# Shaping a minibinder for an anti-sigma factor antagonist

A serine stands at the start of a helix in the anti-sigma factor antagonist of an unclassified Hahella, next to a stretch of nonpolar side chains edged by lysine and arginine. This surface is the site for a helical minibinder of 83 residues. Every structure and binding outcome here is a prediction, with no measurement behind it.

Target sequence, possibly one domain of the protein: MNITEYSCNDYLVIALDGTFDANAVQHCREQLEESALNHVGGVAFDLSDVSFMDSSGIGALVFIYKQLHANRRQMALVGLQGQPQRLATLLRIDRTILSFDTMKSFIALQQPVQEQRA

Starting binder: NEEEEEEEDKRIFNGLIALFRMLVKDEPFIDPAKSALRLLVEIAKESPEKFRKIAREFLEEVAEENEEMAEEAKEAIEELEEN

Predicted structure:
């Protein structure tokens, strides 16, 4: 599994490419956690290139979500499709963590300055 | 081969168990935790006997140690034992 990180507005985008399973988590969890937790703003996981995901991958995302949420930081899942999408829906993770079909829809909805008028 | 399939099954079961324990600790994830228990049962029903036993023992632990999930865990045990 390959990891690419870049900034988008106030969000750190962590893009995963390949298989996000127990083996991948074992090798990359520390990197993902350090990247997400050391960033100041929100974090978006771009999962559009993830072809397979299991409960260990879900668990890694949930763990990071819990740490970010404890510090009032947002996390989003972007581009879930295929088997990873089916797993996330089955486990109702996509109802608990903000989920977007594409990076475009994520970026469009993450401009709350236009929504924040009070 | 059989050894590779058994290792994959171990990862699936261990992963779901660990996921449940992480989910059940936080209010936003109580419903996902229930879904994880149901998924564990669905997989165990189609798994070799040793994994069905592992699932049953874990569900019994949940039923005894987690009052909020006890009813869900007991229902999961009953469903697992139907087959």
């Amino acid at each position: 599994m390959n990891i690419t990180e870049y900034s988008c507005n106030d969000y750190l985008v962590i893009a995963l490419d390949g298989t996000f399973d127990a083996n991948a988590v074992q090798h990359c969890r520390e990197q993902l956690e350090e990247s997400a937790l050391n960033h100041v703003g929100g974090v978006a996981f771009d999962l559009s290139d993830v072809s397979f995901m299991d409960s260990s991958g879900i668990g890694a995302l949930v763990f990071i979500y819990k740490q970010l949420h404890a510090n009032r930081r947002q996390m989003a899942l972007v581009g879930l499709q295929g088997q990873p999408q089916r797993l996330a829906t089955l486990l109702r993770i996509d109802r608990t963590i903000l989920s977007f079909d594409t990076m475009k829809s994520f970026i469009a909805l993450q401009q709350p300055v236009q929504e924040q008028r009070a | 081969n059989e050894e590779e399939e058994e290792e994959e099954d171990k990862r699936i079961f261990n992963g779901l168990i660990a996921l449940f324990r992480m989910l059940v600790k936080d209010e936003p994830f109580i419903d996902p935790a229930k879904s994880a228990l149901r998924l564990l049962v669905e997989i165990a029903k189609e798994s070799p006997e040793k994994f069905r036993k592992i699932a049953r023992e874990f569900l019994e632990e949940v039923a005894e140690e987690n009052e909020e999930m006890a009813e869900e865990a007991k229902e999961a045990i009953e469903e697992l034992e139907e087959n």

The binder's first helix runs from that serine, S55, toward the target's V62 and K66. A loop then crosses the target's Y65 and T96, and the second helix lies against its L91 and R92. Each round mutates the current lead and is compared with it.

## Round 1: L23A

The binder's L23, in the first helix, rests against the target's V62. Shortening it to alanine weakens predicted binding, and the lead is unchanged. The variant has no reliable bound pose, probably because a methyl group cannot fill the space that leucine occupies.

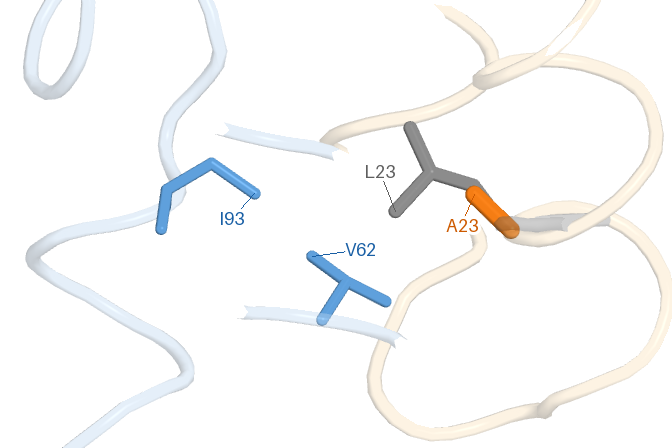
L23A overlaid on the lead's pose near the target's V62 and I93, with the old side chain gray, the new one orange and target residues blue. Only one of the repeated predictions is pictured each time, with dashes for its possible hydrogen bonds; the description keeps to bonds found in a majority of the models.

## Round 2: L19H+M22W+P32R

In the first helix, L19 touches the target's S55 and I58, and M22 covers its G59, V62, F63 and K66. P32, in the second helix, meets the target's R92 and I93.

The combination is computed to be highly unfavorable and is dropped. No convincing complex emerges. Histidine adds polarity, tryptophan adds bulk, and arginine brings a positive charge near the target's R92. Any of these could be responsible.

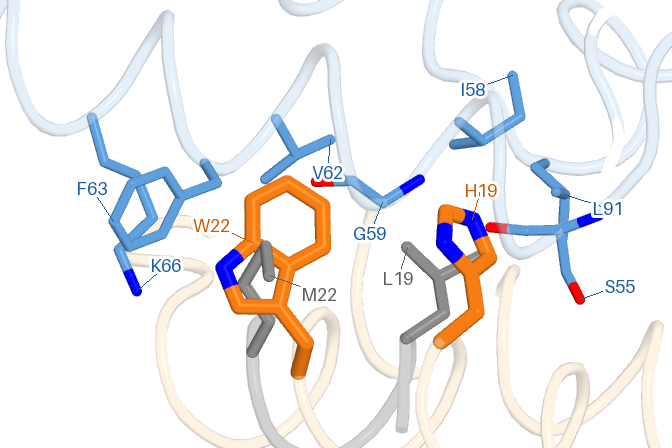
L19H and M22W overlaid on the lead's pose, with target residues including S55, I58, V62 and F63.

## Round 3: M22L

Besides its side-chain packing, M22 makes a backbone hydrogen bond to the target's K66. With leucine here, predicted binding is stronger, and the variant becomes the current lead.

L22 keeps the same partners and the hydrogen bond, so the contacts alone do not explain the gain. Leucine is less flexible than methionine and may lose less freedom on binding.

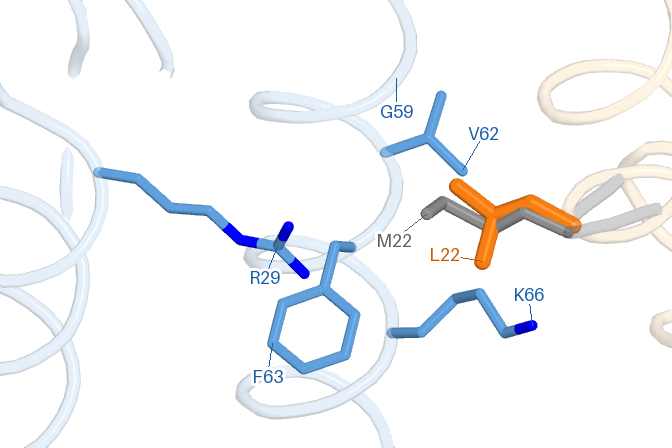
M22L beside the target's G59, V62, F63 and K66.

## Round 4: F29K

The loop residue F29 lies among the target's V62, Y65, I93, T96 and I97. Lysine in its place gives much weaker predicted binding and is not kept.

The binder no longer settles into a dependable position. The likely cost is twofold: a broad aromatic surface disappears, and a charge enters largely nonpolar surroundings.

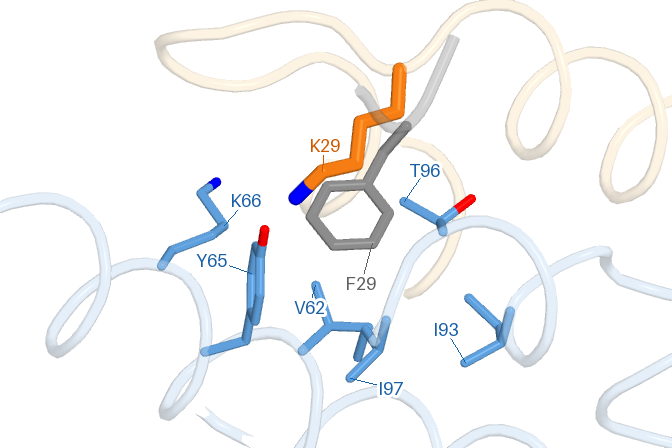
F29K overlaid on the lead's pose among the target's V62, Y65, I93, T96 and I97.

## Round 5: P32S

P32 leans on the target's R92 and I93. Serine is computed to be favorable here and joins the lead.

S32 hydrogen-bonds to the backbone of the target's L91 and R92. Nearby, the binder's P28 gains a backbone hydrogen bond to the target's T96, and its S35 bonds to the backbone of the target's L90. A small hydroxyl-bearing side chain appears to suit this exposed main chain, to which proline cannot donate a hydrogen bond.

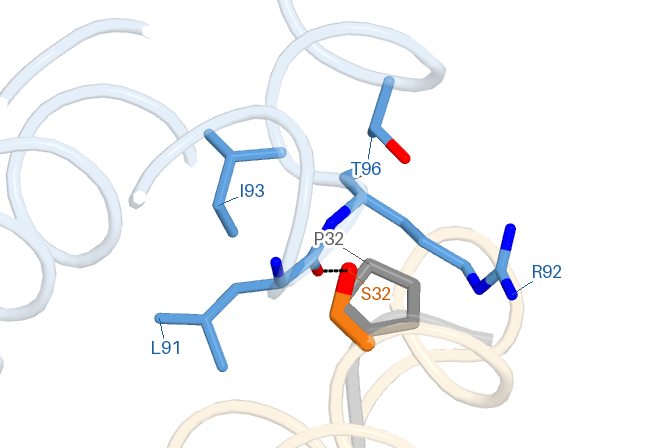
P32S near the target's L91, R92, I93 and T96.

## Round 6: P28I+S32A

P28, in the loop, has its backbone bond to the target's T96, while S32 bonds to the main chain of the target's L91 and R92. Predicted binding weakens when both are replaced, so the lead stands.

I28 keeps the backbone bond and adds packing against the target's Y65, H69 and T96. A32, however, only grazes the target, and the binder's S35 trades its bond to L90 for contact with R92. The lost hydrogen bonds plausibly outweigh the added packing, although the two mutations are not separated.

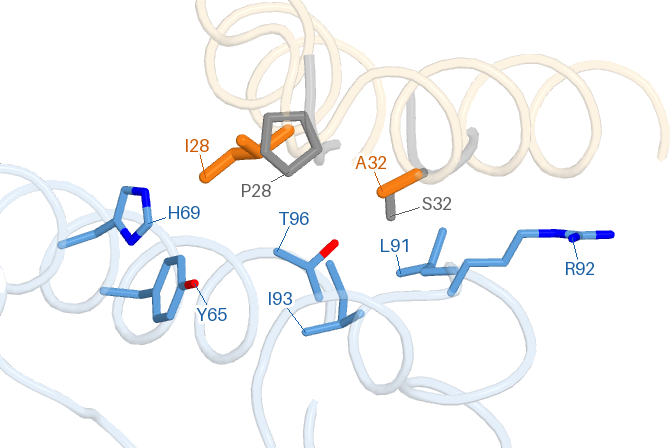
P28I and S32A with the target's Y65, H69, L91, R92 and T96.

## Round 7: A36L

A36, in the second helix, just brushes the target's L91. Leucine leaves predicted binding essentially unchanged and is not adopted. It does pack against L91, but the binder's S35 loses its hydrogen bond to the target's L90, and the effects may cancel.

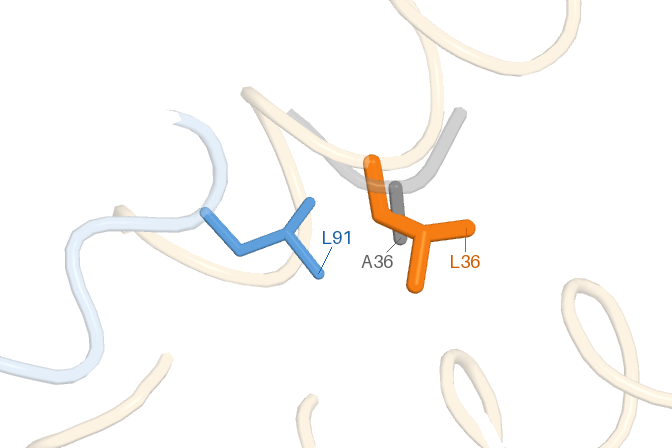
A36L next to the target's L91.

## Round 8: L19V+S35E

L19 sits on the target's S55 and I58. S35 touches the target's L91 and bonds to the backbone of L90. This pair is computed to be strongly unfavorable and is set aside.

No trustworthy pose is found. Valine is shorter than leucine and less suited to a helix, while glutamate cannot donate serine's hydrogen bond and puts a charge beside a nonpolar residue. Either could do the damage.

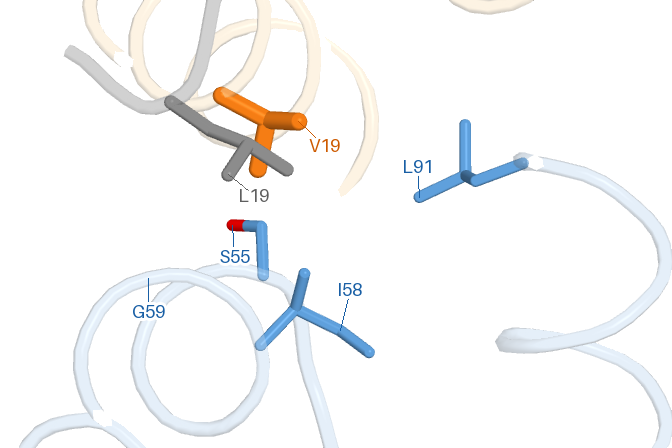
L19V beside the target's S55, I58, G59 and L91.

## Round 9: L23S+F29V+L39V

L23 contacts the target's V62, F29 fills the patch between its V62 and I97, and L39, in the second helix, touches its L90. Predicted binding is far weaker after the triple mutation, and the lead is retained.

The bound arrangement becomes uncertain. All three substitutions remove nonpolar bulk, a reading consistent with L23A and F29K, but L39V cannot be judged separately.

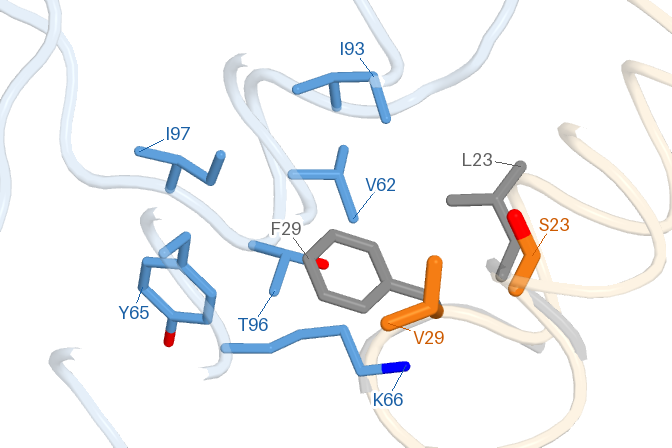
F29V and L23S overlaid on the lead's pose near the target's V62, Y65, I93 and I97.

## Round 10: P28I+S35A

P28 and S35 make hydrogen bonds involving the target's T96 and L90 respectively, and S35 also touches its L91. Together the mutations strengthen predicted binding, and both are carried forward.

I28 again packs against the target's Y65, H69 and T96 with its backbone bond intact. A35 stays on L91 without the bond to L90, which therefore seems dispensable. Because P28I also appears in round 6, the comparison points to S32A as the likely liability there. How the present gain divides between I28 and A35 is unknown.

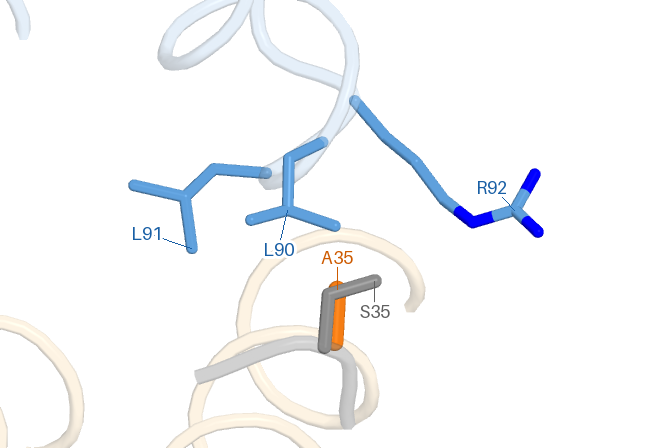
S35A beside the target's L90, L91 and R92.

## Round 11: A18P+L22F+P48A

L22 covers the target's G59, V62, F63 and K66. Neither A18, in the first helix, nor P48, in a loop, has a persistent target contact. The set is computed to be favorable and becomes the current lead.

F22 retains V62, F63 and K66, including the backbone bond, though not G59. P18 and A48 make no lasting contacts. Elsewhere, the binder's E8 and R11 now pack on the target's F52, R11 forms a salt bridge with its D21, and L39 leaves its L90. The aromatic ring may fit well, or proline, which tends to bend helices, may reposition the first helix. No single mutation can take the credit.

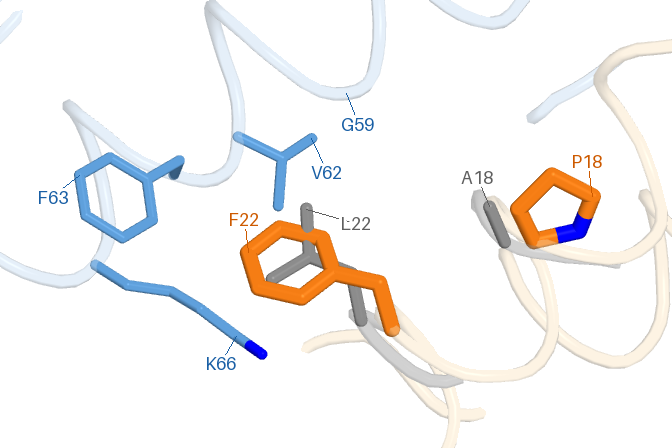
L22F and A18P with the target's G59, V62, F63 and K66.

## Round 12: F22K+I28H+F29V

F22 and F29 both contact the target's V62 and K66, with F29 also reaching its Y65, I93, T96 and I97. In this lead, I28's steady contact is the backbone bond to T96.

Predicted binding falls sharply, and the variant is discarded. It yields no credible pose. Losing both aromatic rings while placing lysine near the target's K66 is a likely explanation, and the effect of histidine remains unresolved.

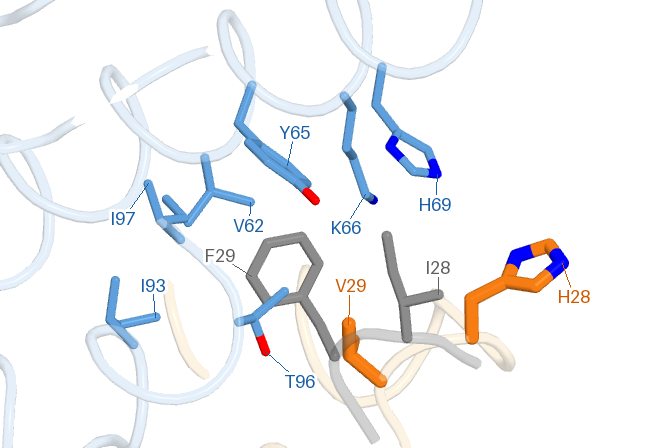
F29V and I28H overlaid on the lead's pose near the target's V62, Y65, H69 and T96.

## Round 13: E27P

The loop residue E27 makes no regular contact with the target. Proline is computed to be about neutral, so glutamate stays. P27 does not engage the target either, and any stiffening of the loop brings no evident benefit.

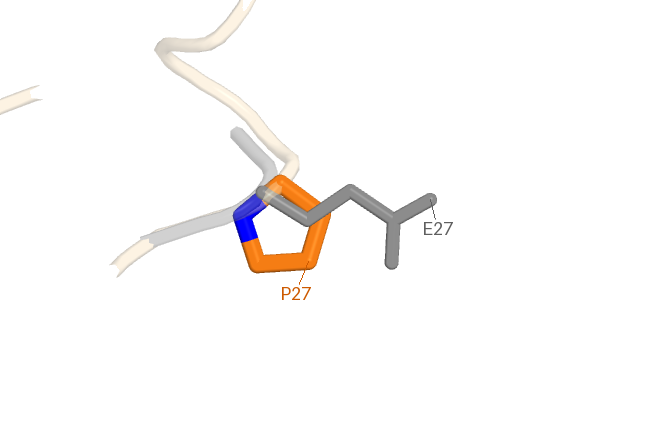
E27P, with no target residue near enough to draw.

## Round 14: F20H

F20 belongs to the first helix but has no sustained target contact. Histidine gives stronger predicted binding and enters the lead. H20 is equally uninvolved, so the contacts offer no explanation, though an indirect effect through the binder's fold is possible.

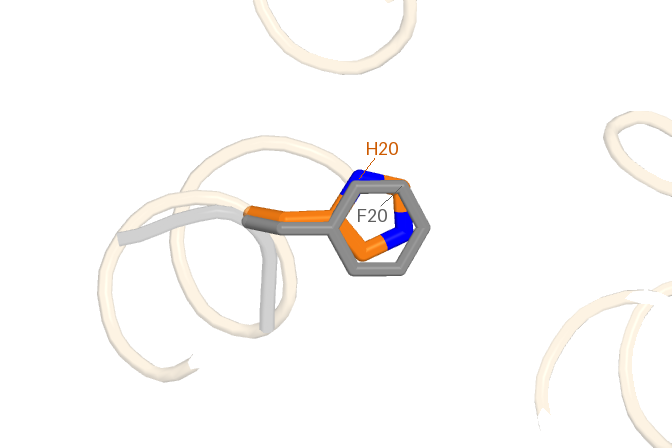
F20H, shown without target residues because none is close.

## Round 15: E68V

E68, in the fourth helix, lies away from the interface. Predicted binding hardly changes with valine, and the lead is kept. V68 also misses the target, which probably accounts for the indifference.

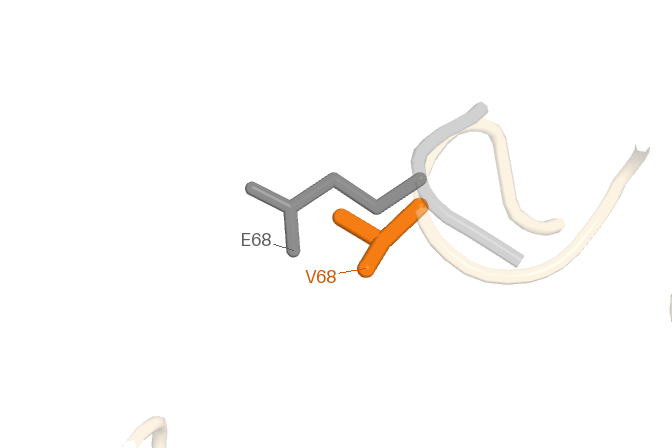
E68V, too far from the target for any of its residues to appear.

## Round 16: D9N

D9, early in the first helix, has no consistent partner on the target. Asparagine is computed to be roughly equivalent and is not taken up. N9 gains no contact, suggesting that this negative charge matters little.

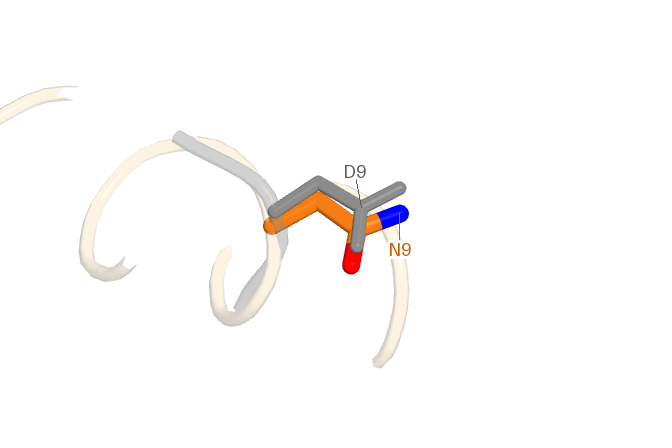
D9N, with no target residue within drawing range.

## What the predictions favor

The best design is the lead from round 14, carrying A18P+F20H+M22F+P28I+P32S+S35A+P48A. Its interface is modelled with confidence, and its predicted binding is much stronger than that of the starting binder.

Final binder: NEEEEEEEDKRIFNGLIPLHRFLVKDEIFIDSAKAALRLLVEIAKESAEKFRKIAREFLEEVAEENEEMAEEAKEAIEELEEN

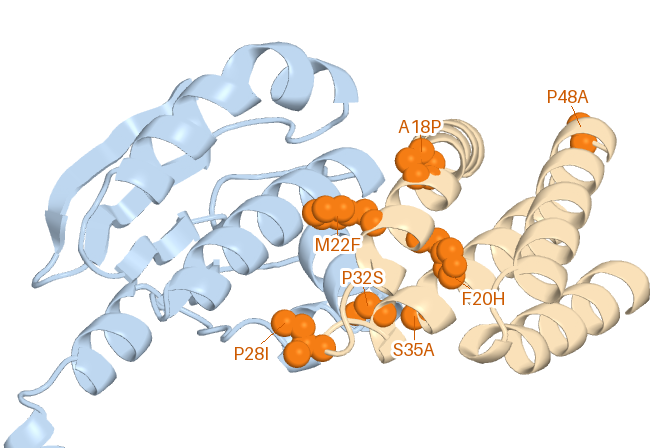
The final complex, with the target pale blue, the binder pale orange and side chains that differ from the start as orange spheres.

The predictions favor a nonpolar core built around the target's V62. Binder position 29 suits phenylalanine, which reaches across Y65, I93 and I97, and position 23 suits leucine. Position 22 accepts leucine or phenylalanine against the target's F63 and K66. L19 covers the target's S55 and I58, although its role is only tested in combinations.

At the margins, the favored pattern is serine at binder position 32, bonding to the backbone of the target's L91 and R92, with isoleucine at 28 against Y65 and T96 and a small residue at 35 against L91. The binder's R11 salt bridge to D21 and its I12 packing on D54 and L87 extend the modelled interface, but neither residue is tested directly.

The changes to avoid are shrinking the core side chains, putting charge among them and removing the hydroxyl at position 32. Extra bulk at position 36 offers no predicted advantage.